The target is a VapC family toxin from a type II toxin-antitoxin system of Algiphilus.

Target sequence: MKALVVDASIIIKWFIVDDEGDREQAVRLRDAIAQERLTALAPGLALYEVGNTLGRRIPEDAPLAMSALQRMPLRLCSPEPEEIERGLTLVREHGVTFYDAVYHAMALHREGQLITADRRYIDRVAATGSATLLADWSPT

Starting nanobody, numbered sequentially along its chain: QVQLQESGGGLVQAGGSLRLSCVASGRSIAEAVMVWFRQAPGKERKFVAAIYLDVIKYAESVKGRFTISRDNAKNTVHLQMNSLKPEDTAVYYCHSYLLGDKPQYWGKGTQVTVSS

Co-folded model of the target and the binder:
Amino acid sequence: MKALVVDASIIIKWFIVDDEGDREQAVRLRDAIAQERLTALAPGLALYEVGNTLGRRIPEDAPLAMSALQRMPLRLCSPEPEEIERGLTLVREHGVTFYDAVYHAMALHREGQLITADRRYIDRVAATGSATLLADWSPT
Amino acid sequence: QVQLQESGGGLVQAGGSLRLSCVASGRSIAEAVMVWFRQAPGKERKFVAAIYLDVIKYAESVKGRFTISRDNAKNTVHLQMNSLKPEDTAVYYCHSYLLGDKPQYWGKGTQVTVSS
């Protein structure tokens, strides 16, 4: 069973409704994770990125949303040394930030798949593989 | 056009129980924060309980006596009220919103009266 790595852009869509066309995919992914039909991972960094965004965008509701996130069966992991090294290679080769690359590196090292809503990231790293835009994701 | 309709209020003796329901139409409650508030005569509305996804919160004054739950298939939220006290006498309002969304919706309320 391949692990899915989700980034902050995915998690934020679970709590803040936007008018982008990928909300249905975000909800399906959230529900699959909550029901434990998928194994989902993220680096611990995800908690800080989501907390920062929710605290700025929905300050009165951010504590409730973070409580819901922390009850999800989403495994927050520390990057392994090999994942840090892979992440830095992605930074060097593609000019992406390490903050973004560490999610992808985790997916690469664990033979899983990064799911992200960040099209700019996908466009920069497309040839590397193991990254899927949320809009193109399906649960099969 | 979201509408909320409460039911289940009434007159009950202290120590008794009531079950309130709030049926929503016009929007699924599965993604919403659903809240019960109550308002005693001459007082401000006060928080009672909330449910959002699998997170449940209670006011300290009702903890252990009231239970909030939801039935997404019937688009309904319930408030089971046990061990009622005269101090629980109020109009109980159902309230609904999506996180970060501007429109907030209120029911018309249902009266709960607890006699000593």

All structures and effects on binding described here are computed predictions, not laboratory measurements.

Q: Suppose L53→D is introduced into the binder's CDR2. What happens to binding?

A: It is predicted to weaken greatly. L53 only grazes the target's F15, R30 and A68, yet with aspartate the binder has no reliable placement. Burying a charge near F15 and A68 may be costly.

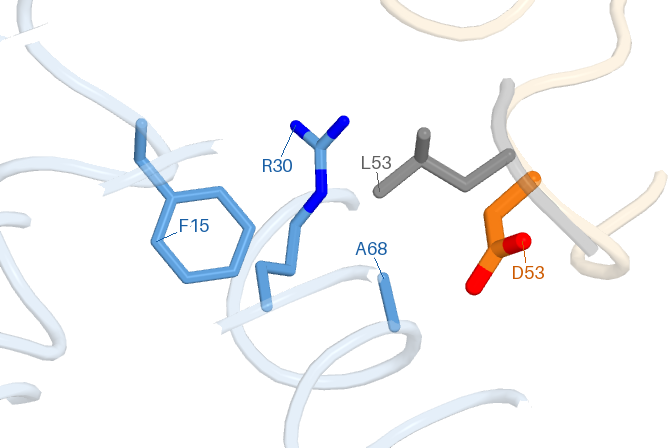
L53→D beside target F15, R30 and A68, with the old side chain in gray, the new one in orange and target residues in blue. In every panel, a dashed line is a polar contact in that particular model; some don't hold up in repeat predictions, and the text doesn't count them.

Q: Are V33→L, D54→T and Y97→D, taken together, neutral for binding?

A: No, they are predicted to be very detrimental, and no convincing complex forms. In the incumbent, still the starting design, V33 rests on target L64, D54 forms a salt bridge with target R71, and Y97 hydrogen-bonds to target D61. An aspartate facing D61 could be repelled, but the blame cannot be assigned to any one mutation.

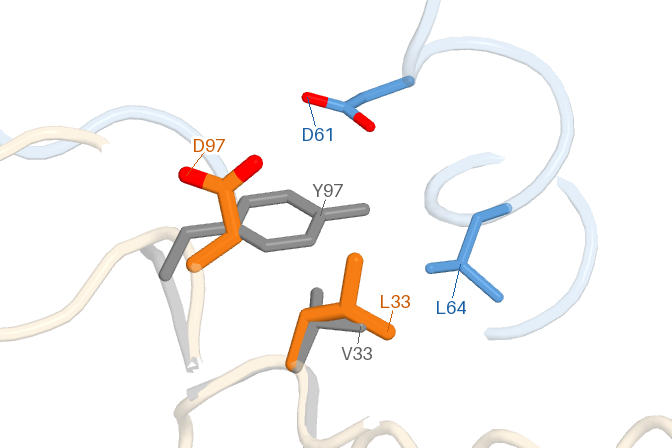
Y97→D and V33→L, overlaid on the incumbent's pose, with target D61 and L64.

Q: Does E31→R in CDR1 make the binder stick better to the target?

A: No, predicted binding is worse. E31 forms salt bridges with the target's R23 and R30, whereas the arginine design has no dependable pose. A positive side chain is probably repelled by this basic patch.

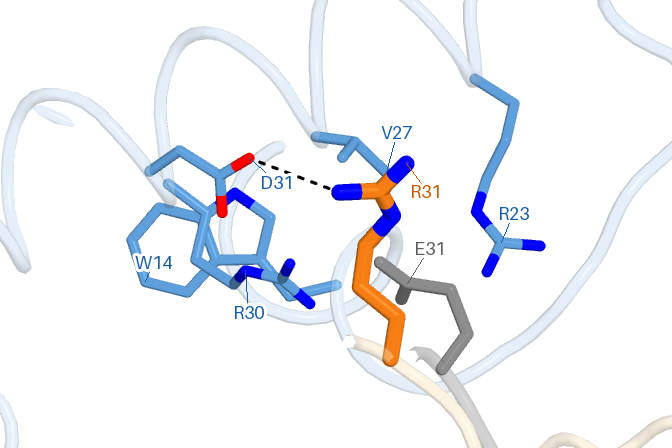
E31→R with target W14, R23, V27 and R30.

Q: Determine whether binding rises after Y52→M in CDR2.

A: No, it is expected to fall sharply. The tyrosine lies against the target's F15, L64 and A68, and with methionine the binder's position becomes uncertain. A flexible chain seems a poor substitute for a broad, rigid ring on this hydrophobic surface.

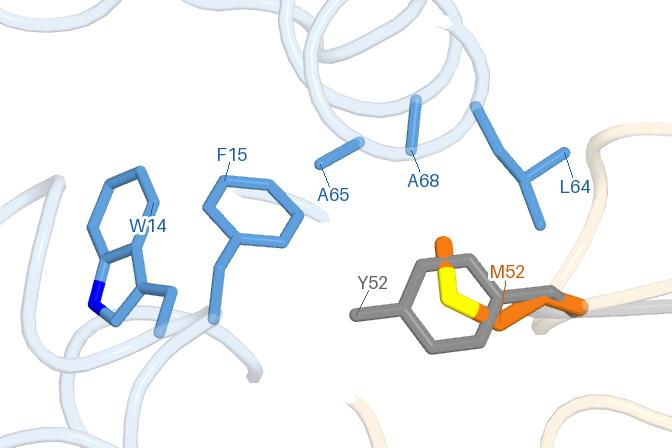
Y52→M with target W14, F15, L64, A65 and A68.

Q: Suppose CDR3 receives Y97→L. How does binding respond?

A: The prediction is much weaker binding, with no trustworthy pose. Y97 both leans on target D61 and hydrogen-bonds to it. Leucine is shorter and has no hydroxyl to offer the carboxylate, which plausibly explains the loss.

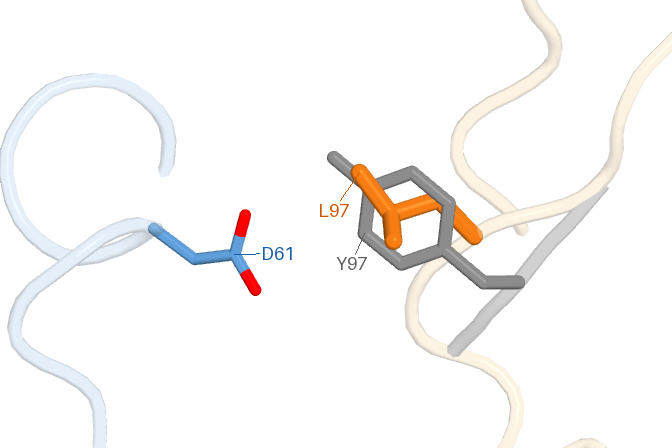
Y97→L, overlaid on the incumbent's pose, with target D61.

Q: Is G100→E in CDR3 a neutral change as far as binding goes?

A: No, it is computed to be detrimental. G100 just brushes the target's I58 and D61, and the glutamate design cannot be placed with confidence. Such light contacts explain little, though the loop may need glycine's small size or backbone freedom.

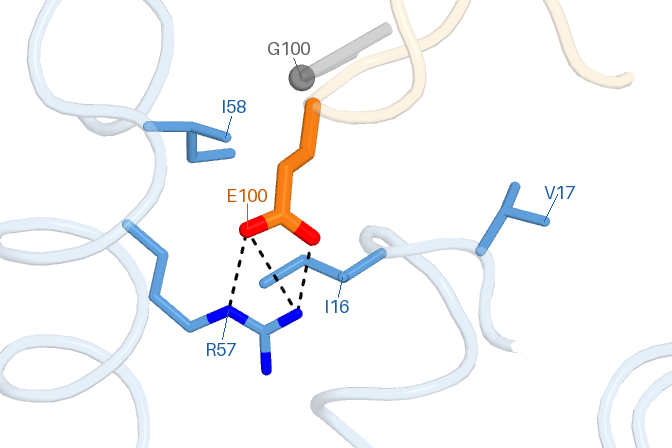
G100→E with target I16, V17, R57 and I58.

Q: In your view, do Y52→T, D54→F and L99→I together give the binder a better hold?

A: No, modelled binding is far worse, and no clear pose emerges. The design gives up the Y52 ring and the salt bridge from D54 to target R71. It also reshapes residue 99, where leucine meets the target's F15, D61 and A65. Any of these changes could contribute.

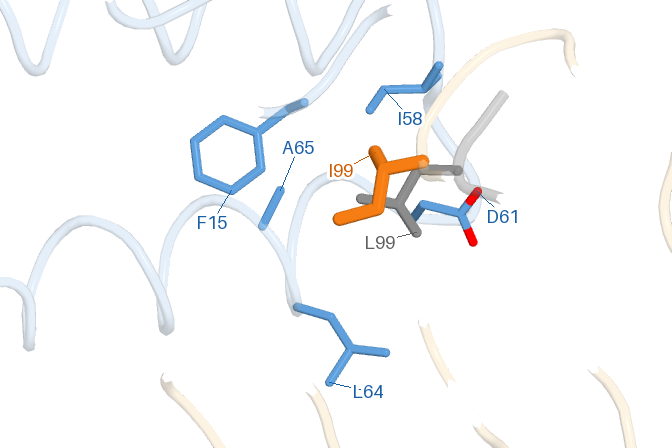
L99→I with target F15, I58, D61, L64 and A65.

Q: Determine whether binding rises after L99→M in CDR3.

A: Yes, predicted binding rises greatly, and this design becomes the incumbent. Methionine keeps leucine's contacts with the target's F15, D61 and A65 and also reaches I58 and L64. Its backbone now hydrogen-bonds to that of target V17, and binder K57 settles against target L64. The longer, unbranched chain appears to thread between the hydrophobic residues and let the loop seat more closely.

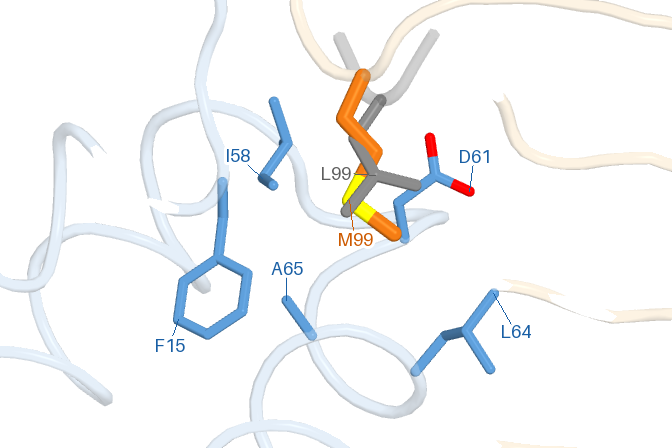
L99→M with target F15, I58, D61, L64 and A65.

Q: Suppose E31→Q is added to this incumbent. What happens to binding?

A: Little change is predicted, so E31 stays. The salt bridges to target R23 and R30 give way to a hydrogen bond with R30, and binder L53 gains contact with that same arginine. Together with the result for E31→R, this suggests that a neutral polar residue serves here while a positive one does not.

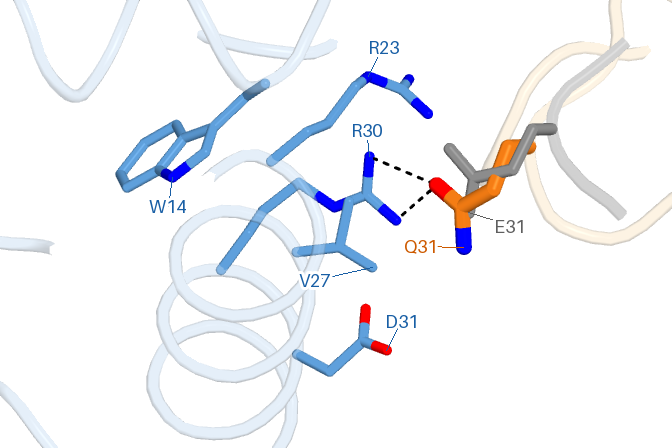
E31→Q with target W14, R23, V27 and R30.

Q: Is V33→P in CDR1 neutral for binding?

A: No, it is expected to do severe harm. V33 sits against target L64, and the proline design finds no reliable bound arrangement. Proline is also nonpolar, but it restricts the backbone and lacks an amide hydrogen, so it may distort the binder locally.

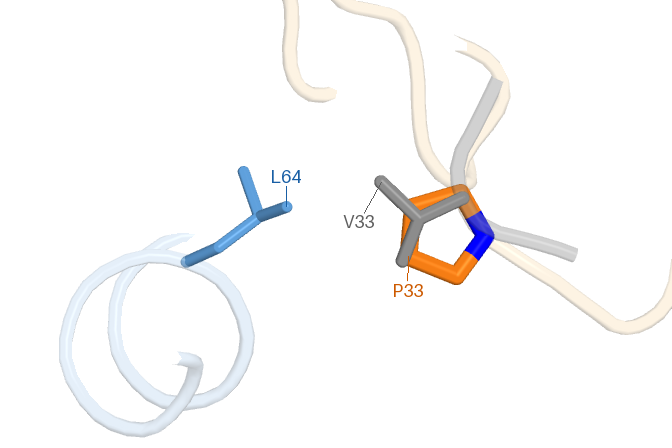
V33→P, overlaid on the incumbent's pose, with target L64.

Q: Would you say that V55→Q, L98→F and G100→F make the binder stick better?

A: No, computed binding is far worse, and the pose is unresolved. In the incumbent, V55 lies on the target's L64, S67 and A68, L98 touches target V17, and G100 skims target I16 and I58. Every replacement is larger, so crowding is plausible, but the individual effects cannot be separated.

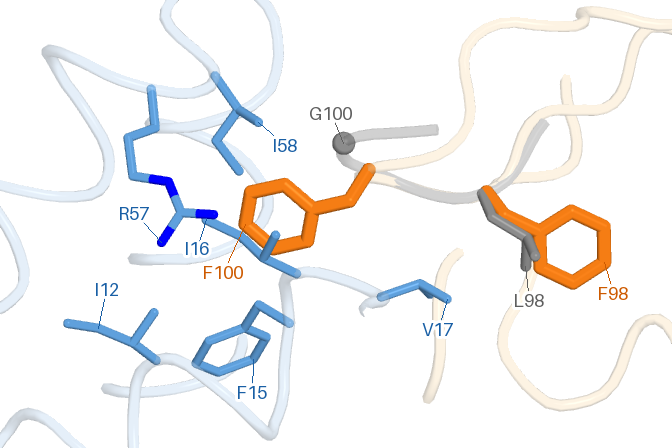
G100→F and L98→F, overlaid on the incumbent's pose, with target F15, I16, V17 and I58.

Q: Determine whether binding rises after M99→Y.

A: No, it is predicted to drop steeply. Methionine fits among the target's F15, I58, D61, L64 and A65, while tyrosine yields no credible complex. A rigid ring is probably too bulky for a site that also appears to prefer methionine to branched leucine.

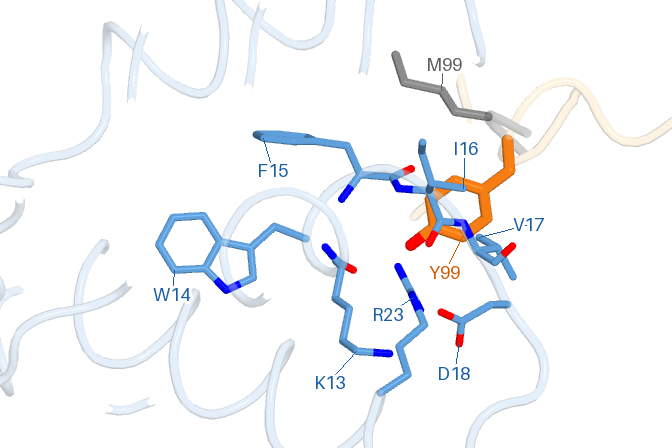
M99→Y, overlaid on the incumbent's pose, with target W14, F15, I16 and V17.

Q: Suppose the binder carries G100→K. What becomes of its binding?

A: It is expected to weaken greatly. Glycine lightly touches the target's I16 and I58, and lysine makes only glancing contact with V17 and D18 instead. These contacts do not account for so large a loss. Since glutamate also fares poorly here, the trouble may lie in adding a side chain, whichever charge it bears.

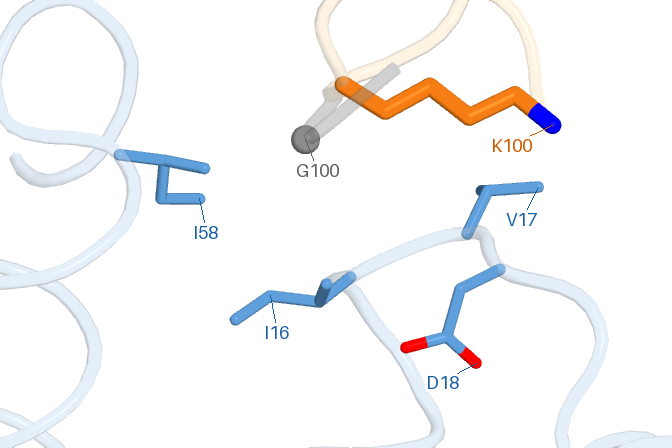
G100→K with target I16, V17, D18 and I58.

Q: Is D54→W in CDR2 a neutral change for binding?

A: No, it is predicted to be beneficial, and W54 joins M99 in the new incumbent. Aspartate touches target R71 and forms a salt bridge with it. Tryptophan gives up that charge pair but spreads across the target's R30, A34, A68, R71 and M72, and hydrogen-bonds to the backbone of A68. Binder L53 also gains contact with target R30, as does binder V55 with target R71. The wider packing seems to outweigh the lost salt bridge.

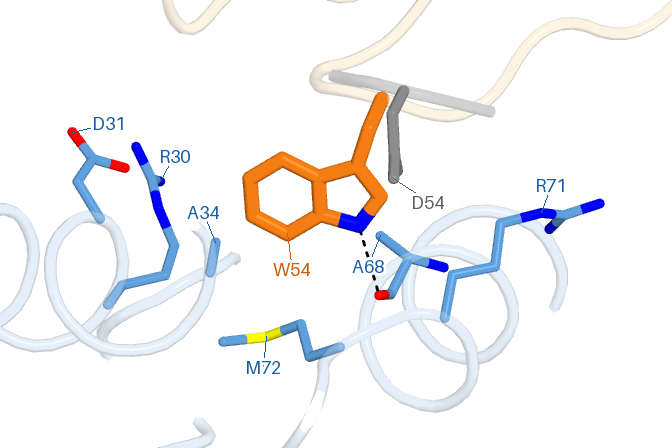
D54→W with target R30, A34, A68, R71 and M72.

Q: Does W54→F help the binder hold on to the target?

A: No, modelled binding is much worse. Phenylalanine still meets the target's A34, R71 and M72, and there is a backbone hydrogen bond to R71. However, it loses the packing against R30 and A68 and the hydrogen bond to A68. An aromatic ring alone is apparently not enough, and the site likely rewards the indole's larger surface and its NH donor.

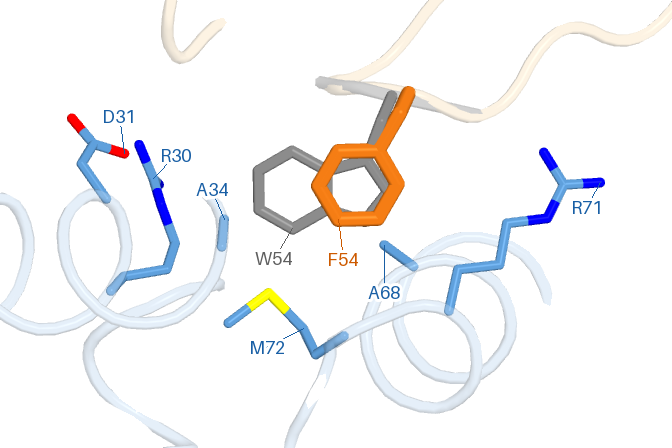
W54→F with target R30, A34, A68, R71 and M72.

Q: Determine whether binding rises after E31→D, V55→E and D101→W together.

A: Yes, it is computed to rise, and all three mutations pass into the incumbent. Binder D31 preserves the salt bridges to target R23 and R30. E55 retains valine's contacts with the target's L64, S67, A68 and R71, adding a hydrogen bond to S67 and a salt bridge to R71. In CDR3, D101 has no consistent partner, whereas W101 lies along the target loop at V17, D18 and D19. Both the new polar bonds and the added surface could help, but no single mutation can be credited.

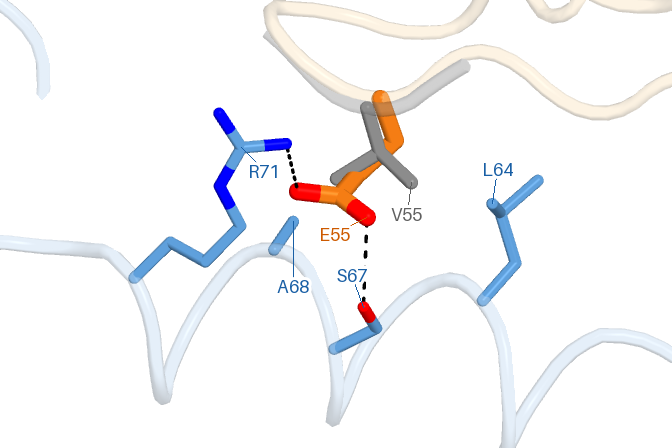
V55→E with target L64, S67, A68 and R71.

Q: Suppose E55→F is introduced. What happens to binding?

A: It is predicted to weaken sharply, so the incumbent stands. Phenylalanine touches the same target residues as glutamate but cannot make the hydrogen bond to S67 or the salt bridge to R71. Elsewhere, binder K57 loses target L64, and binder W101 loses target D18 and D19. The missing polar bonds probably matter, and the ring may also shift the binder.

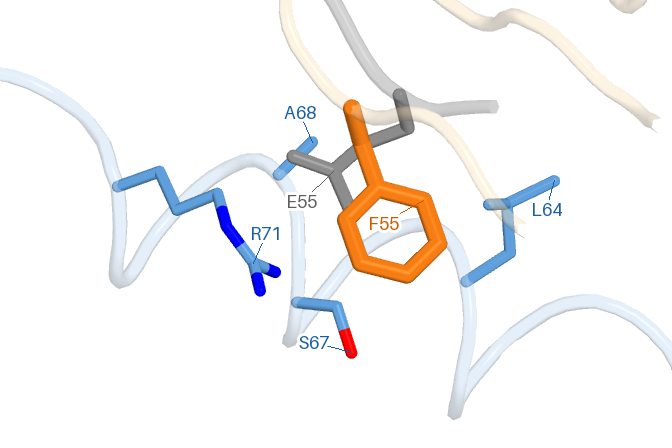
E55→F with target L64, S67, A68 and R71.

The best design overall carries E31→D, D54→W, V55→E, L99→M and D101→W. It is predicted to bind far better than the starting nanobody, and its interface is modelled with confidence.

Final sequence: QVQLQESGGGLVQAGGSLRLSCVASGRSIADAVMVWFRQAPGKERKFVAAIYLWEIKYAESVKGRFTISRDNAKNTVHLQMNSLKPEDTAVYYCHSYLMGWKPQYWGKGTQVTVSS

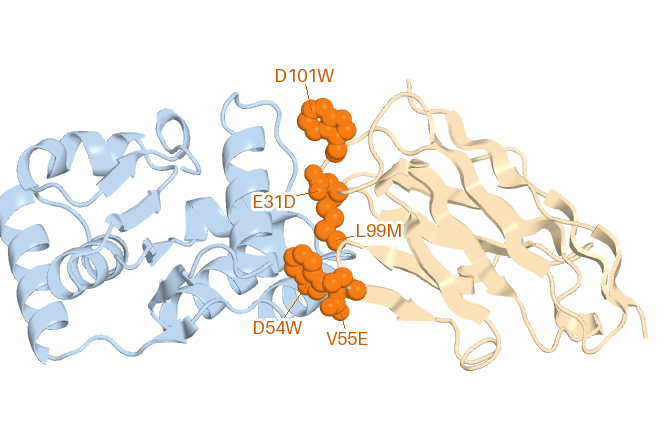
The whole final complex, with the target in pale blue, the binder in pale orange and the side chains that differ from the start as orange spheres.

The predictions favor a binder that covers the target's hydrophobic surface around F15 and L64 and pairs with the charged residues beside it. The clearest gains come from a flexible methionine at binder position 99 and a tryptophan at 54 that spans from target R30 to M72. Tyrosine is preferred at 52 for its ring and at 97 for its hydrogen bond to target D61, with nonpolar V33 and L53 in support.

An acidic residue at binder position 31 suits target R23 and R30, although glutamine does about as well as glutamate. Glutamate at 55, facing target S67 and R71, and tryptophan at 101, against the target loop from V17 to D19, are favored as part of a combination.

The predictions argue against arginine at binder position 31, proline at 33, aspartate at 53, phenylalanine at 54 or 55, and tyrosine at 99. They also favor leaving G100 alone, even though it makes little contact with the target.